# Side-chain preferences of a minibinder against a YokE-like PH domain

The target was a YokE-like PH domain-containing protein from Methanobrevibacter.

Target sequence: MVKKPSEEVLKAHNDAEIIIKENNIDRFLLNMFMDKKGINRFHTTPELVNEFLNSDWFLNLDLKCLLQINDESKRIRTNAYLTKNKIIFKEKADISISYDSIMDCKIDGKKVDIICDDVSYKVMFTNRNLAELFFDYISSQS

Starting binder sequence: MSPEQRREAAARIRRYFLEFLEEGREAGYGPEDMPFIKRVFALNAIDRFRAFTEEEILEIIADL

Computed backbone of the complex, before any changes:
């Protein structure tokens, strides 16, 4: 069944936008919050935005990857965990990368290169969509 | 951002919009809703693609 946006849906969307702008809400995070709840991006409401704003919610995205540090031959099979202020790599090392420490970031297919002051990282994902999500999120925070 | 990197990002934006159209159809929005669909997409994309303004994103998808 095809349905046009009602006046109610359009008003709710516009009212939500006011709250988003007033609070400088990161729409990338809000969209992931809505996606996790199964809520269509067309149906943003003020109530949903207030729920997000009043929560300490963050997407705990467990991204399986291979990590290479400084072009060393060793590759670490791990999971990348995206937090509000840093990337954490779970396995075998408490390796973390503050978004503030990233000088440059590049994507090539399934691979994301992260350049910091004294160290570089190459992160290889299982598919392009995961690499793109990872790259876009850290680029948005840098 | 290099011109090549910018073209690649624009191509990704177009691909994501086509996927968004499919979500819209599943939610009951069709071609008659296109101005609304494009505005929702562009607003949701600005924080993901910070090298682009809302208007630049709308221009990238204008012919779709």
């Amino acid at each position: 069944m095809v349905k046009k946006p009602s006046e109610e849906v359009l008003k709710a969307h516009n009212d939500a936008e006011i709250i988003i702008k007033e609070n400088n809400i990161d729409r990338f995070l809000l969209n992931m919050f809505m996606d996790k709840k199964g809520i269509n991006r067309f149906h943003t409401t003020p109530e949903l935005v207030n729920e997000f704003l009043n929560s300490d919610w963050f997407l705990n995205l467990d991204l399986k990857c291979l990590l290479q540090i400084n072009d060393e031959s060793k590759r670490i099979r791990t999971n990348a965990y995206l937090t509000k202020n840093k990337i954490i790599f779970k396995e075998k090392a408490d390796i973390s990368i503050s978004y503030d420490s990233i000088m440059d970031c590049k994507i090539d297919g399934k691979k994301v290169d992260i350049i910091c002051d004294d160290v570089s990282y190459k992160v290889m994902f299982t598919n392009r969509n995961l690499a793109e999500l990872f790259f876009d999120y850290i680029s948005s925070q840098s | 951002m290099s011109p090549e990197q910018r073209r690649e990002a624009a191509a990704r934006i177009r691909r994501y919009f086509l996927e968004f159209l499919e979500e819209g159809r599943e939610a009951g929005y069709g071609p008659e809703d296109m101005p609304f669909i494009k505005r929702v997409f562009a607003l949701n994309a600005i924080d993901r693609f910070r090298a682009f303004t809302e208007e630049e994103i709308l221009e990238i998808i204008a012919d779709l």

Every structure and outcome here came from computational prediction, and none was measured in an experiment.

## The two helices and their connecting loop

The first candidate carried Y29->E, in the loop between the binder's helices, where the tyrosine lay against target P5 and F42. Predicted binding was far weaker than for the starting design, which remained the baseline. The variant could not be placed reliably on the target. A charged carboxylate was probably a poor substitute for a broad ring beside these nonpolar residues.

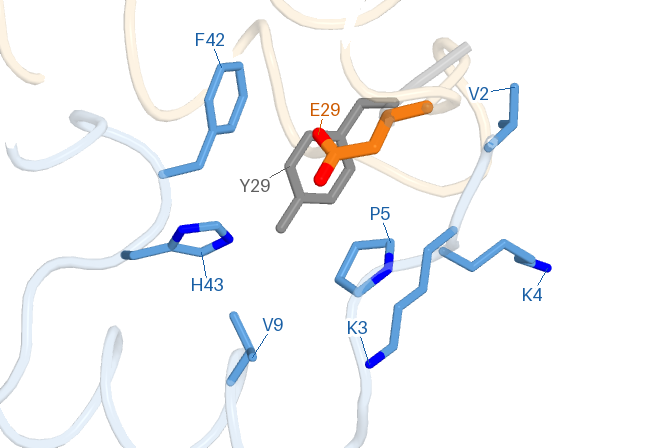
Y29->E laid onto the baseline pose, with the old side chain gray, the new one orange and target residues, including P5 and F42, blue. Only one of the repeated predictions is pictured each time, with dashes for its possible hydrogen bonds; the text follows the consensus of the predictions, so the two can differ.

R48->H changed a binder arginine in helix 2 that touched target F28 and formed a salt bridge with target D136. The result was a large predicted loss, with no dependable model of the complex. Histidine is shorter and mostly uncharged, but it was unclear which difference mattered in this sequence.

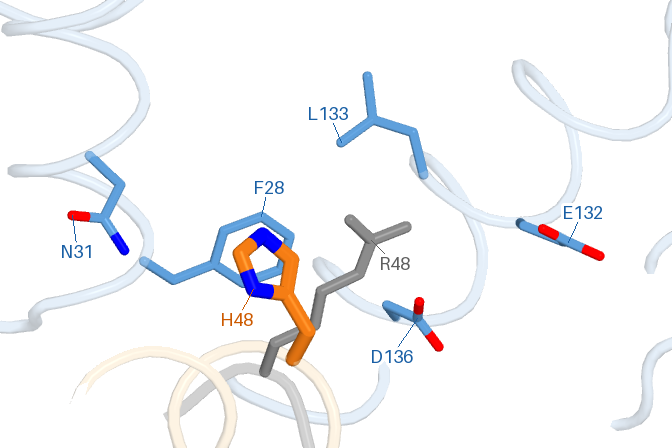
R48->H overlaid on the baseline pose near target F28, L133 and D136.

In helix 1, F20->L replaced a binder ring that rested on target R41 and F42. This candidate came out behind in the prediction, and its placement was uncertain. Leucine kept the hydrophobic character, so the missing ingredient may have been the flat aromatic face, which suits both arginine and phenylalanine as neighbours.

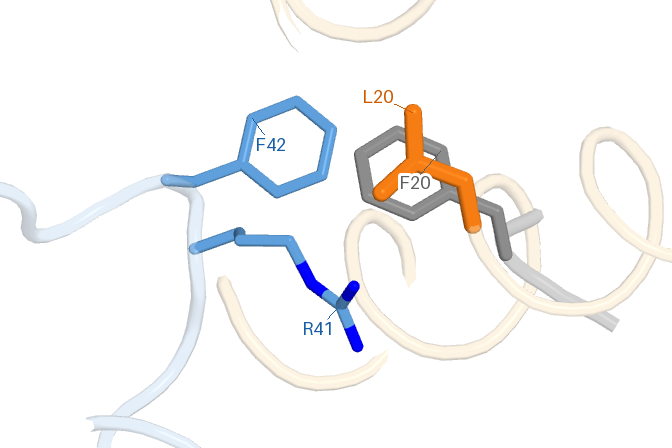
F20->L beside target R41 and F42.

R15->Q neutralized a helix 1 arginine in mixed surroundings: it paired with target E132 but also sat near the positive charge of target R128. The mutation was expected to reduce affinity sharply. No reliable pose emerged, though the outcome suggested that the salt bridge was worth more than any relief from repulsion.

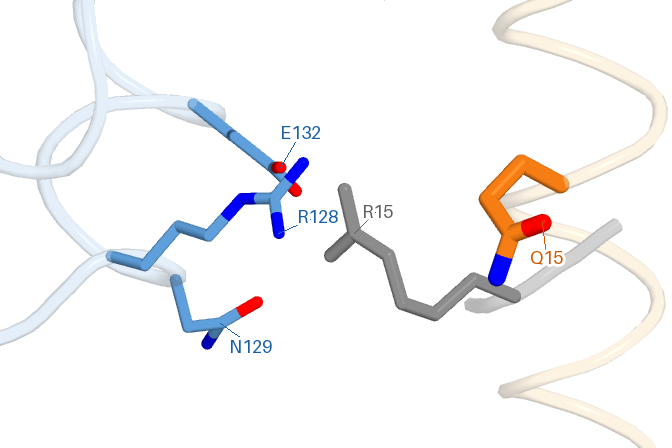
R15->Q with target R128, N129 and E132.

Y29->H put a different ring in place of the loop tyrosine that covered target P5 and F42. It was predicted to be strongly deleterious, and the binding mode was left unresolved. Histidine and glutamate are both smaller and more polar than tyrosine, so the two results pointed to a need for a large, mostly nonpolar surface here.

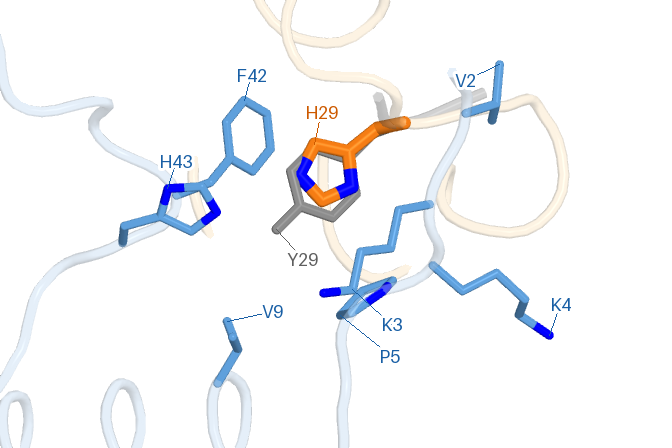
Y29->H superimposed on the baseline pose near target P5, V9 and F42.

G24->A added a methyl group to helix 1, where the glycine only grazed target F42. This was a predicted gain, and the candidate became the baseline. The alanine made contact with F42, while binder F36 lost its contact with target L10 and binder I37 lost its own with target F42. Closer local packing or alanine's greater preference for helices may have outweighed those losses.

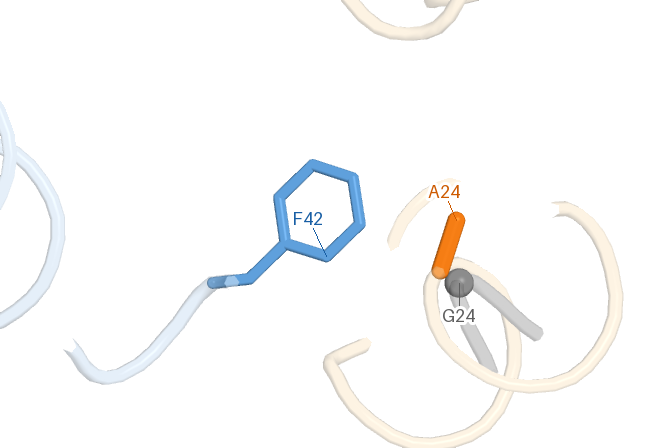
G24->A beside target F42, with the old binder laid onto the new pose.

R48->H was then tried with A24 present, again replacing the arginine that lay on target F28 and paired with target D136. Predicted binding was much weaker than for the new baseline. The complex was too uncertain for its contacts to supply an explanation.

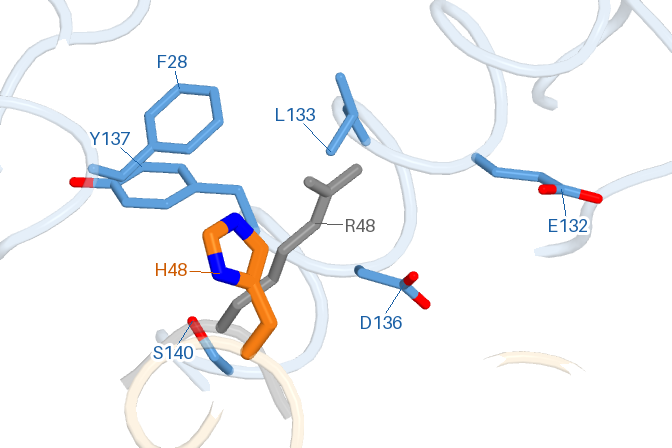
R48->H among target F28, L133, D136 and Y137.

## Helix 2 and the surfaces around target F42 and F28

One candidate combined A24->G in helix 1 with V40->Y and F41->Y in helix 2. Binder A24 and V40 both touched target F42, whereas binder F41 had no consistent partner on the target. The combination came out far ahead in the prediction, and all three mutations passed into the baseline.

Binder Y40 lay against target H13 and F42 and hydrogen-bonded to the backbone of target R41. Binder Y41 still made no lasting contact, and G24 again only brushed the target. Elsewhere, binder E23 and I37 gained contacts with target F42, as did binder N44 with target R27. Y40 was the most plausible contributor, since tyrosine offers both a larger surface than valine and a hydroxyl, but no candidate isolated its effect.

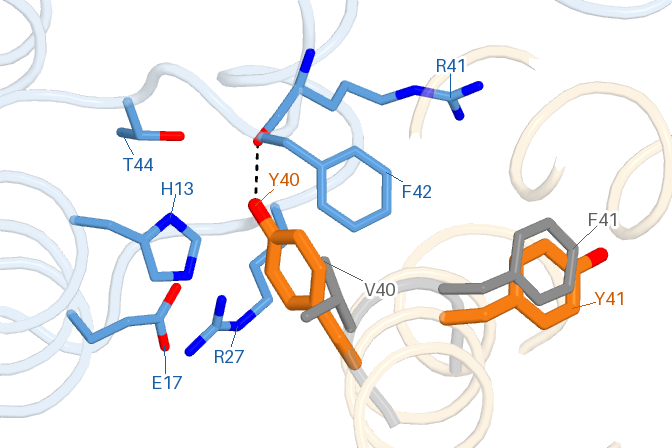
V40->Y and F41->Y, with target residues including H13, R41 and F42.

F20->V shortened the helix 1 side chain that met target R41 and F42. The predicted loss was large, and no trustworthy pose was obtained. Like leucine, valine lacks the ring that probably suited this spot. It also has less reach and is less comfortable in a helix, although the different baselines prevented a direct comparison of the two.

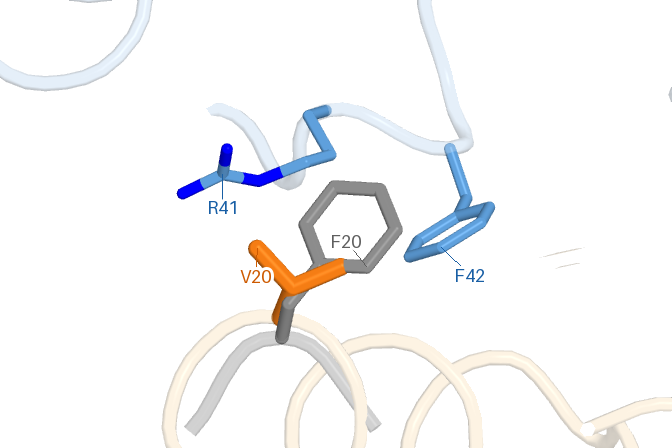
F20->V next to target R41 and F42.

R48->Y exchanged the binder arginine spanning target F28 and D136 for a large aromatic residue. This candidate fell far behind in the prediction. The tyrosine kept the F28 contact but neither touched D136 nor replaced the salt bridge. Binder R12 and F49 gained packing against target D136, and binder Y16 moved its hydrogen bond there from target E132. Those adjustments apparently could not make up for leaving position 48 without a polar interaction.

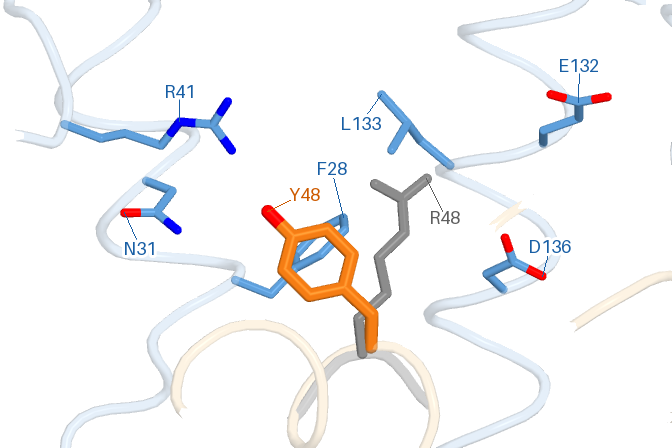
R48->Y with target F28, L133 and D136.

E32->K reversed the charge of a helix 2 glutamate that formed a salt bridge with target K4. The mutation was expected to reduce affinity greatly. The new lysine stayed close to K4, turning attraction into repulsion, which was the likely cause despite an added hydrogen bond between binder Y40 and target H13.

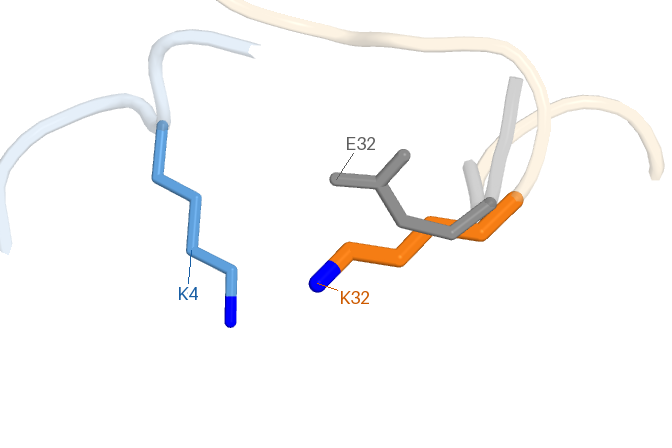
E32->K beside target K4.

P35->E altered a helix 2 proline that had no persistent contact with the target. Predicted binding was far weaker, and the binder had no well-defined placement. Contacts did not explain this result; the proline may have helped set the shape of the beginning of the helix.

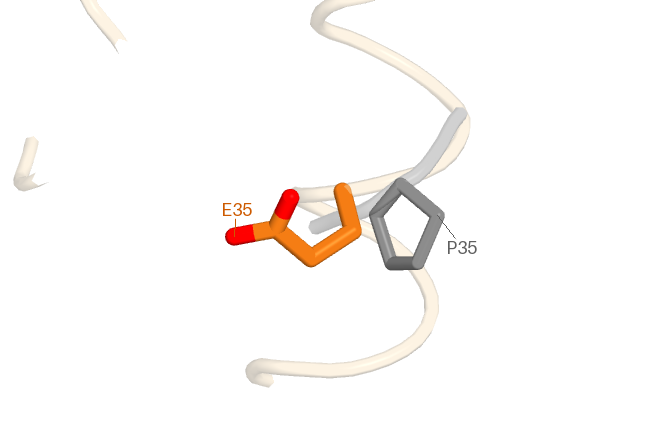
P35->E laid onto the baseline pose, with no target residue near enough to draw.

R48->H was next made in the baseline containing Y40 and Y41, where the arginine still touched target F28 and formed its salt bridge with target D136. Here it was predicted to be beneficial, and H48 was carried forward. The histidine nestled among target F28, L133, D136 and Y137 and hydrogen-bonded to the backbone of L133, while its own backbone bonded to that of Y137.

Binder R12 gained a salt bridge with target E132, and binder M1 and F49 reached target F135 and D136, respectively. Binder Y16 lost its hydrogen bond to target E132, binder R50 lost its salt bridge with target D26, and binder R15 no longer lay near target R128. The same mutation had twice produced a large predicted loss, and its first appearance differed from this one only at binder positions 40 and 41. One or both tyrosines may therefore have settled the binder enough for the compact histidine to fit.

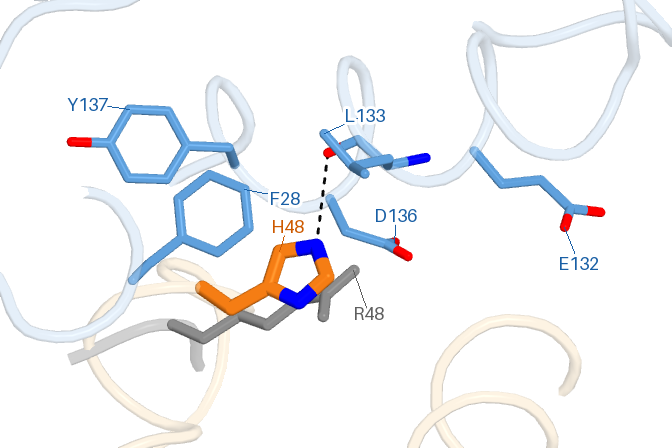
R48->H with target F28, E132, L133, D136 and Y137.

## Along helix 1

E23->Q removed the charge from a binder glutamate that contacted target N40, R41 and F42 and formed a salt bridge with R41. The outcome was a large predicted loss. Glutamine preserved the packing and the hydrogen bonds to N40 and R41, which made the missing salt bridge the likeliest cause. Changes nearby may have contributed: binder I37 left target F42, and binder Y40 traded its hydrogen bond with the target R41 backbone for one with target E17.

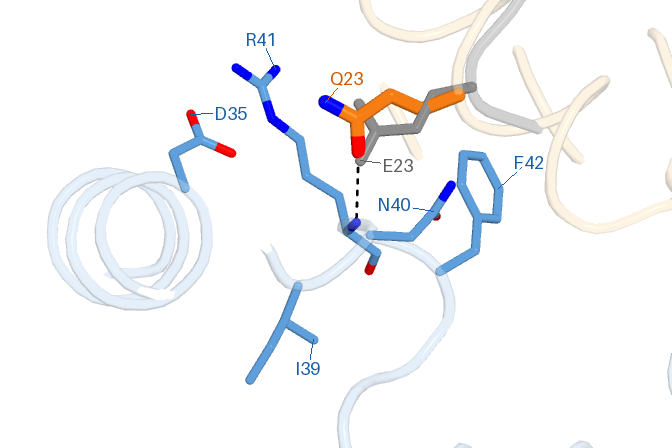
E23->Q near target N40, R41 and F42.

R12->Q replaced a binder arginine that bridged to both E132 and D136 on the target. It was predicted to be highly deleterious, and the complex could not be modelled with confidence. These acids sit about a turn apart on a target helix, and a shorter, neutral amide probably could not engage them as a long, positive side chain did.

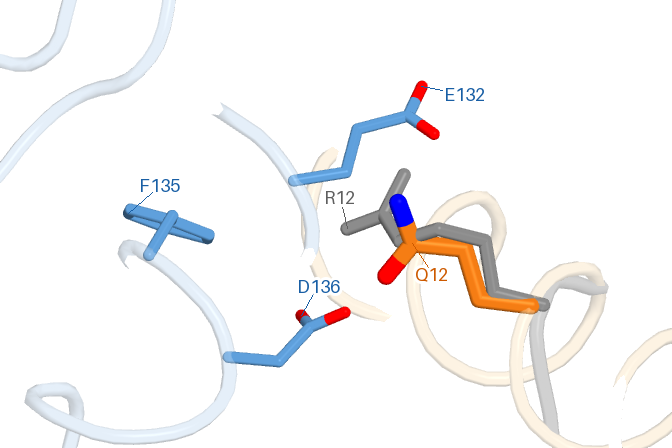
R12->Q overlaid on the baseline pose beside target E132, F135 and D136.

R25->D reversed the charge of a binder residue that made only glancing contact with target V2. The candidate came out far behind in the prediction and lacked a reliable pose. So marginal a contact did not account for the result. Aspartate's poor helix propensity, or an altered charge balance in an already acidic stretch of the binder, may have been responsible.

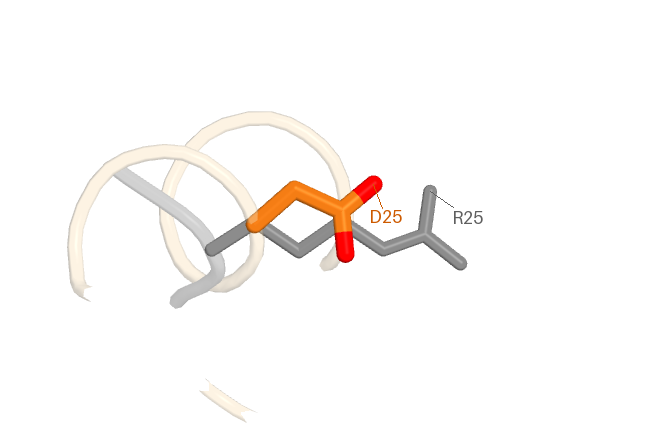
R25->D superimposed on the baseline pose, with no target residue within drawing distance.

A27->M lengthened a small binder side chain that sat against target F42 and H43. Predicted binding was much weaker. Methionine retained both contacts and reached target N40, but binder E23 lost its packing against target N40 and R41 and its hydrogen bond to the R41 backbone. The extra bulk seemed to gain a contact by crowding a more useful neighbour.

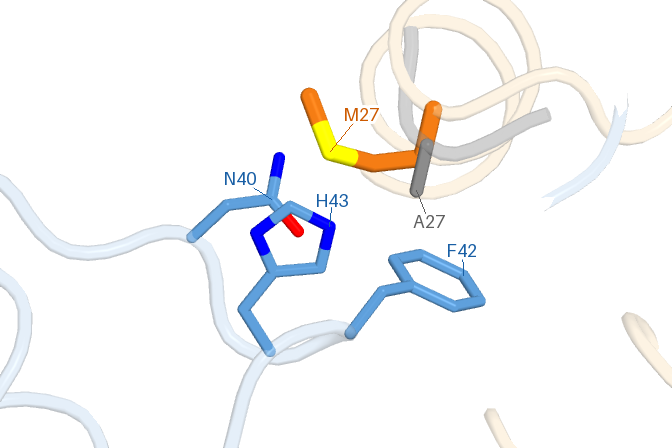
A27->M with target N40, F42 and H43.

Q5->R introduced a positive charge near the start of helix 1, where the glutamine only skimmed target C105, K106, I107 and F135. The mutation was expected to reduce affinity by a wide margin. The arginine formed a salt bridge with target D104 and a hydrogen bond to the backbone of target C105. However, binder R12 lost its salt bridge with target E132, and binder M1 and D47 lost contact with target F135 and F28, respectively. The new interactions at the rim may have come at the expense of the wider fit.

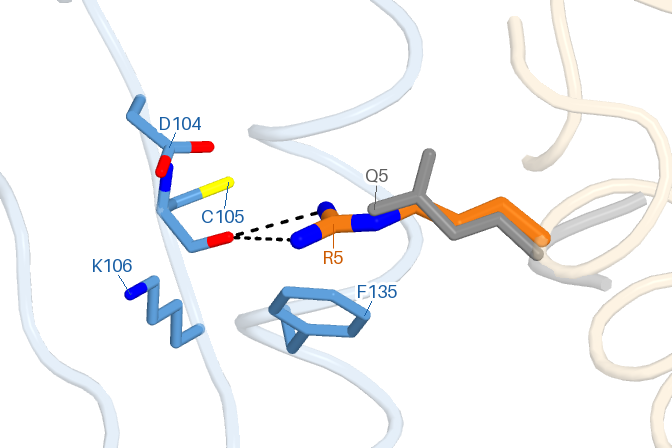
Q5->R near target D104, C105, K106 and F135, with the old binder laid onto the new pose.

## The interface as a whole

The best design differed from the start by V40->Y, F41->Y and R48->H. Its predicted binding was far stronger than the starting design's, and its interface was modelled with confidence.

Final binder sequence: MSPEQRREAAARIRRYFLEFLEEGREAGYGPEDMPFIKRYYALNAIDHFRAFTEEEILEIIADL

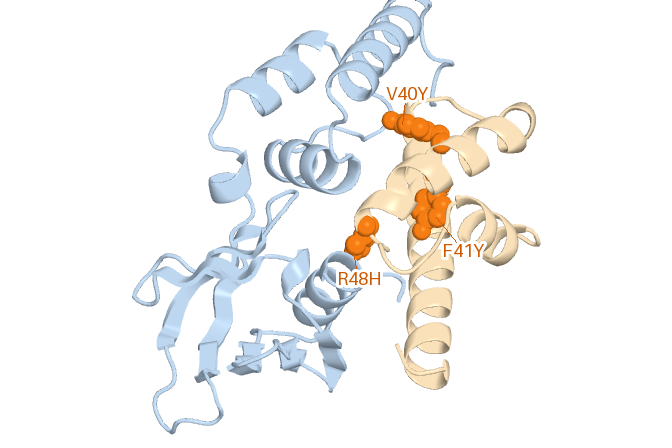
The final complex, with the target pale blue, the binder pale orange and the side chains that differ from the start as orange spheres.

The predictions favored aromatic side chains around target F42: phenylalanine at binder position 20, tyrosine at 29, and tyrosine at 40, which was only tested together with tyrosine at 41. Small residues suited the spaces between them, with alanine at 27 and glycine or alanine at 24. Beside target F28, L133 and Y137, histidine was preferred at binder position 48, but only with Y40 and Y41 present; otherwise arginine fared far better.

They also favored complementary charges, with binder R12 and R15 facing the target's E132 and D136 patch, binder E23 paired with target R41, and binder E32 with target K4. The changes predicted to be worth avoiding were neutralizing or reversing those charges, shrinking the aromatic residues at 20 and 29, and placing methionine at 27 or tyrosine at 48. Binder Q5, R25 and P35 also called for caution: they had little or no contact with the target, yet the mutation tried at each brought a large predicted loss.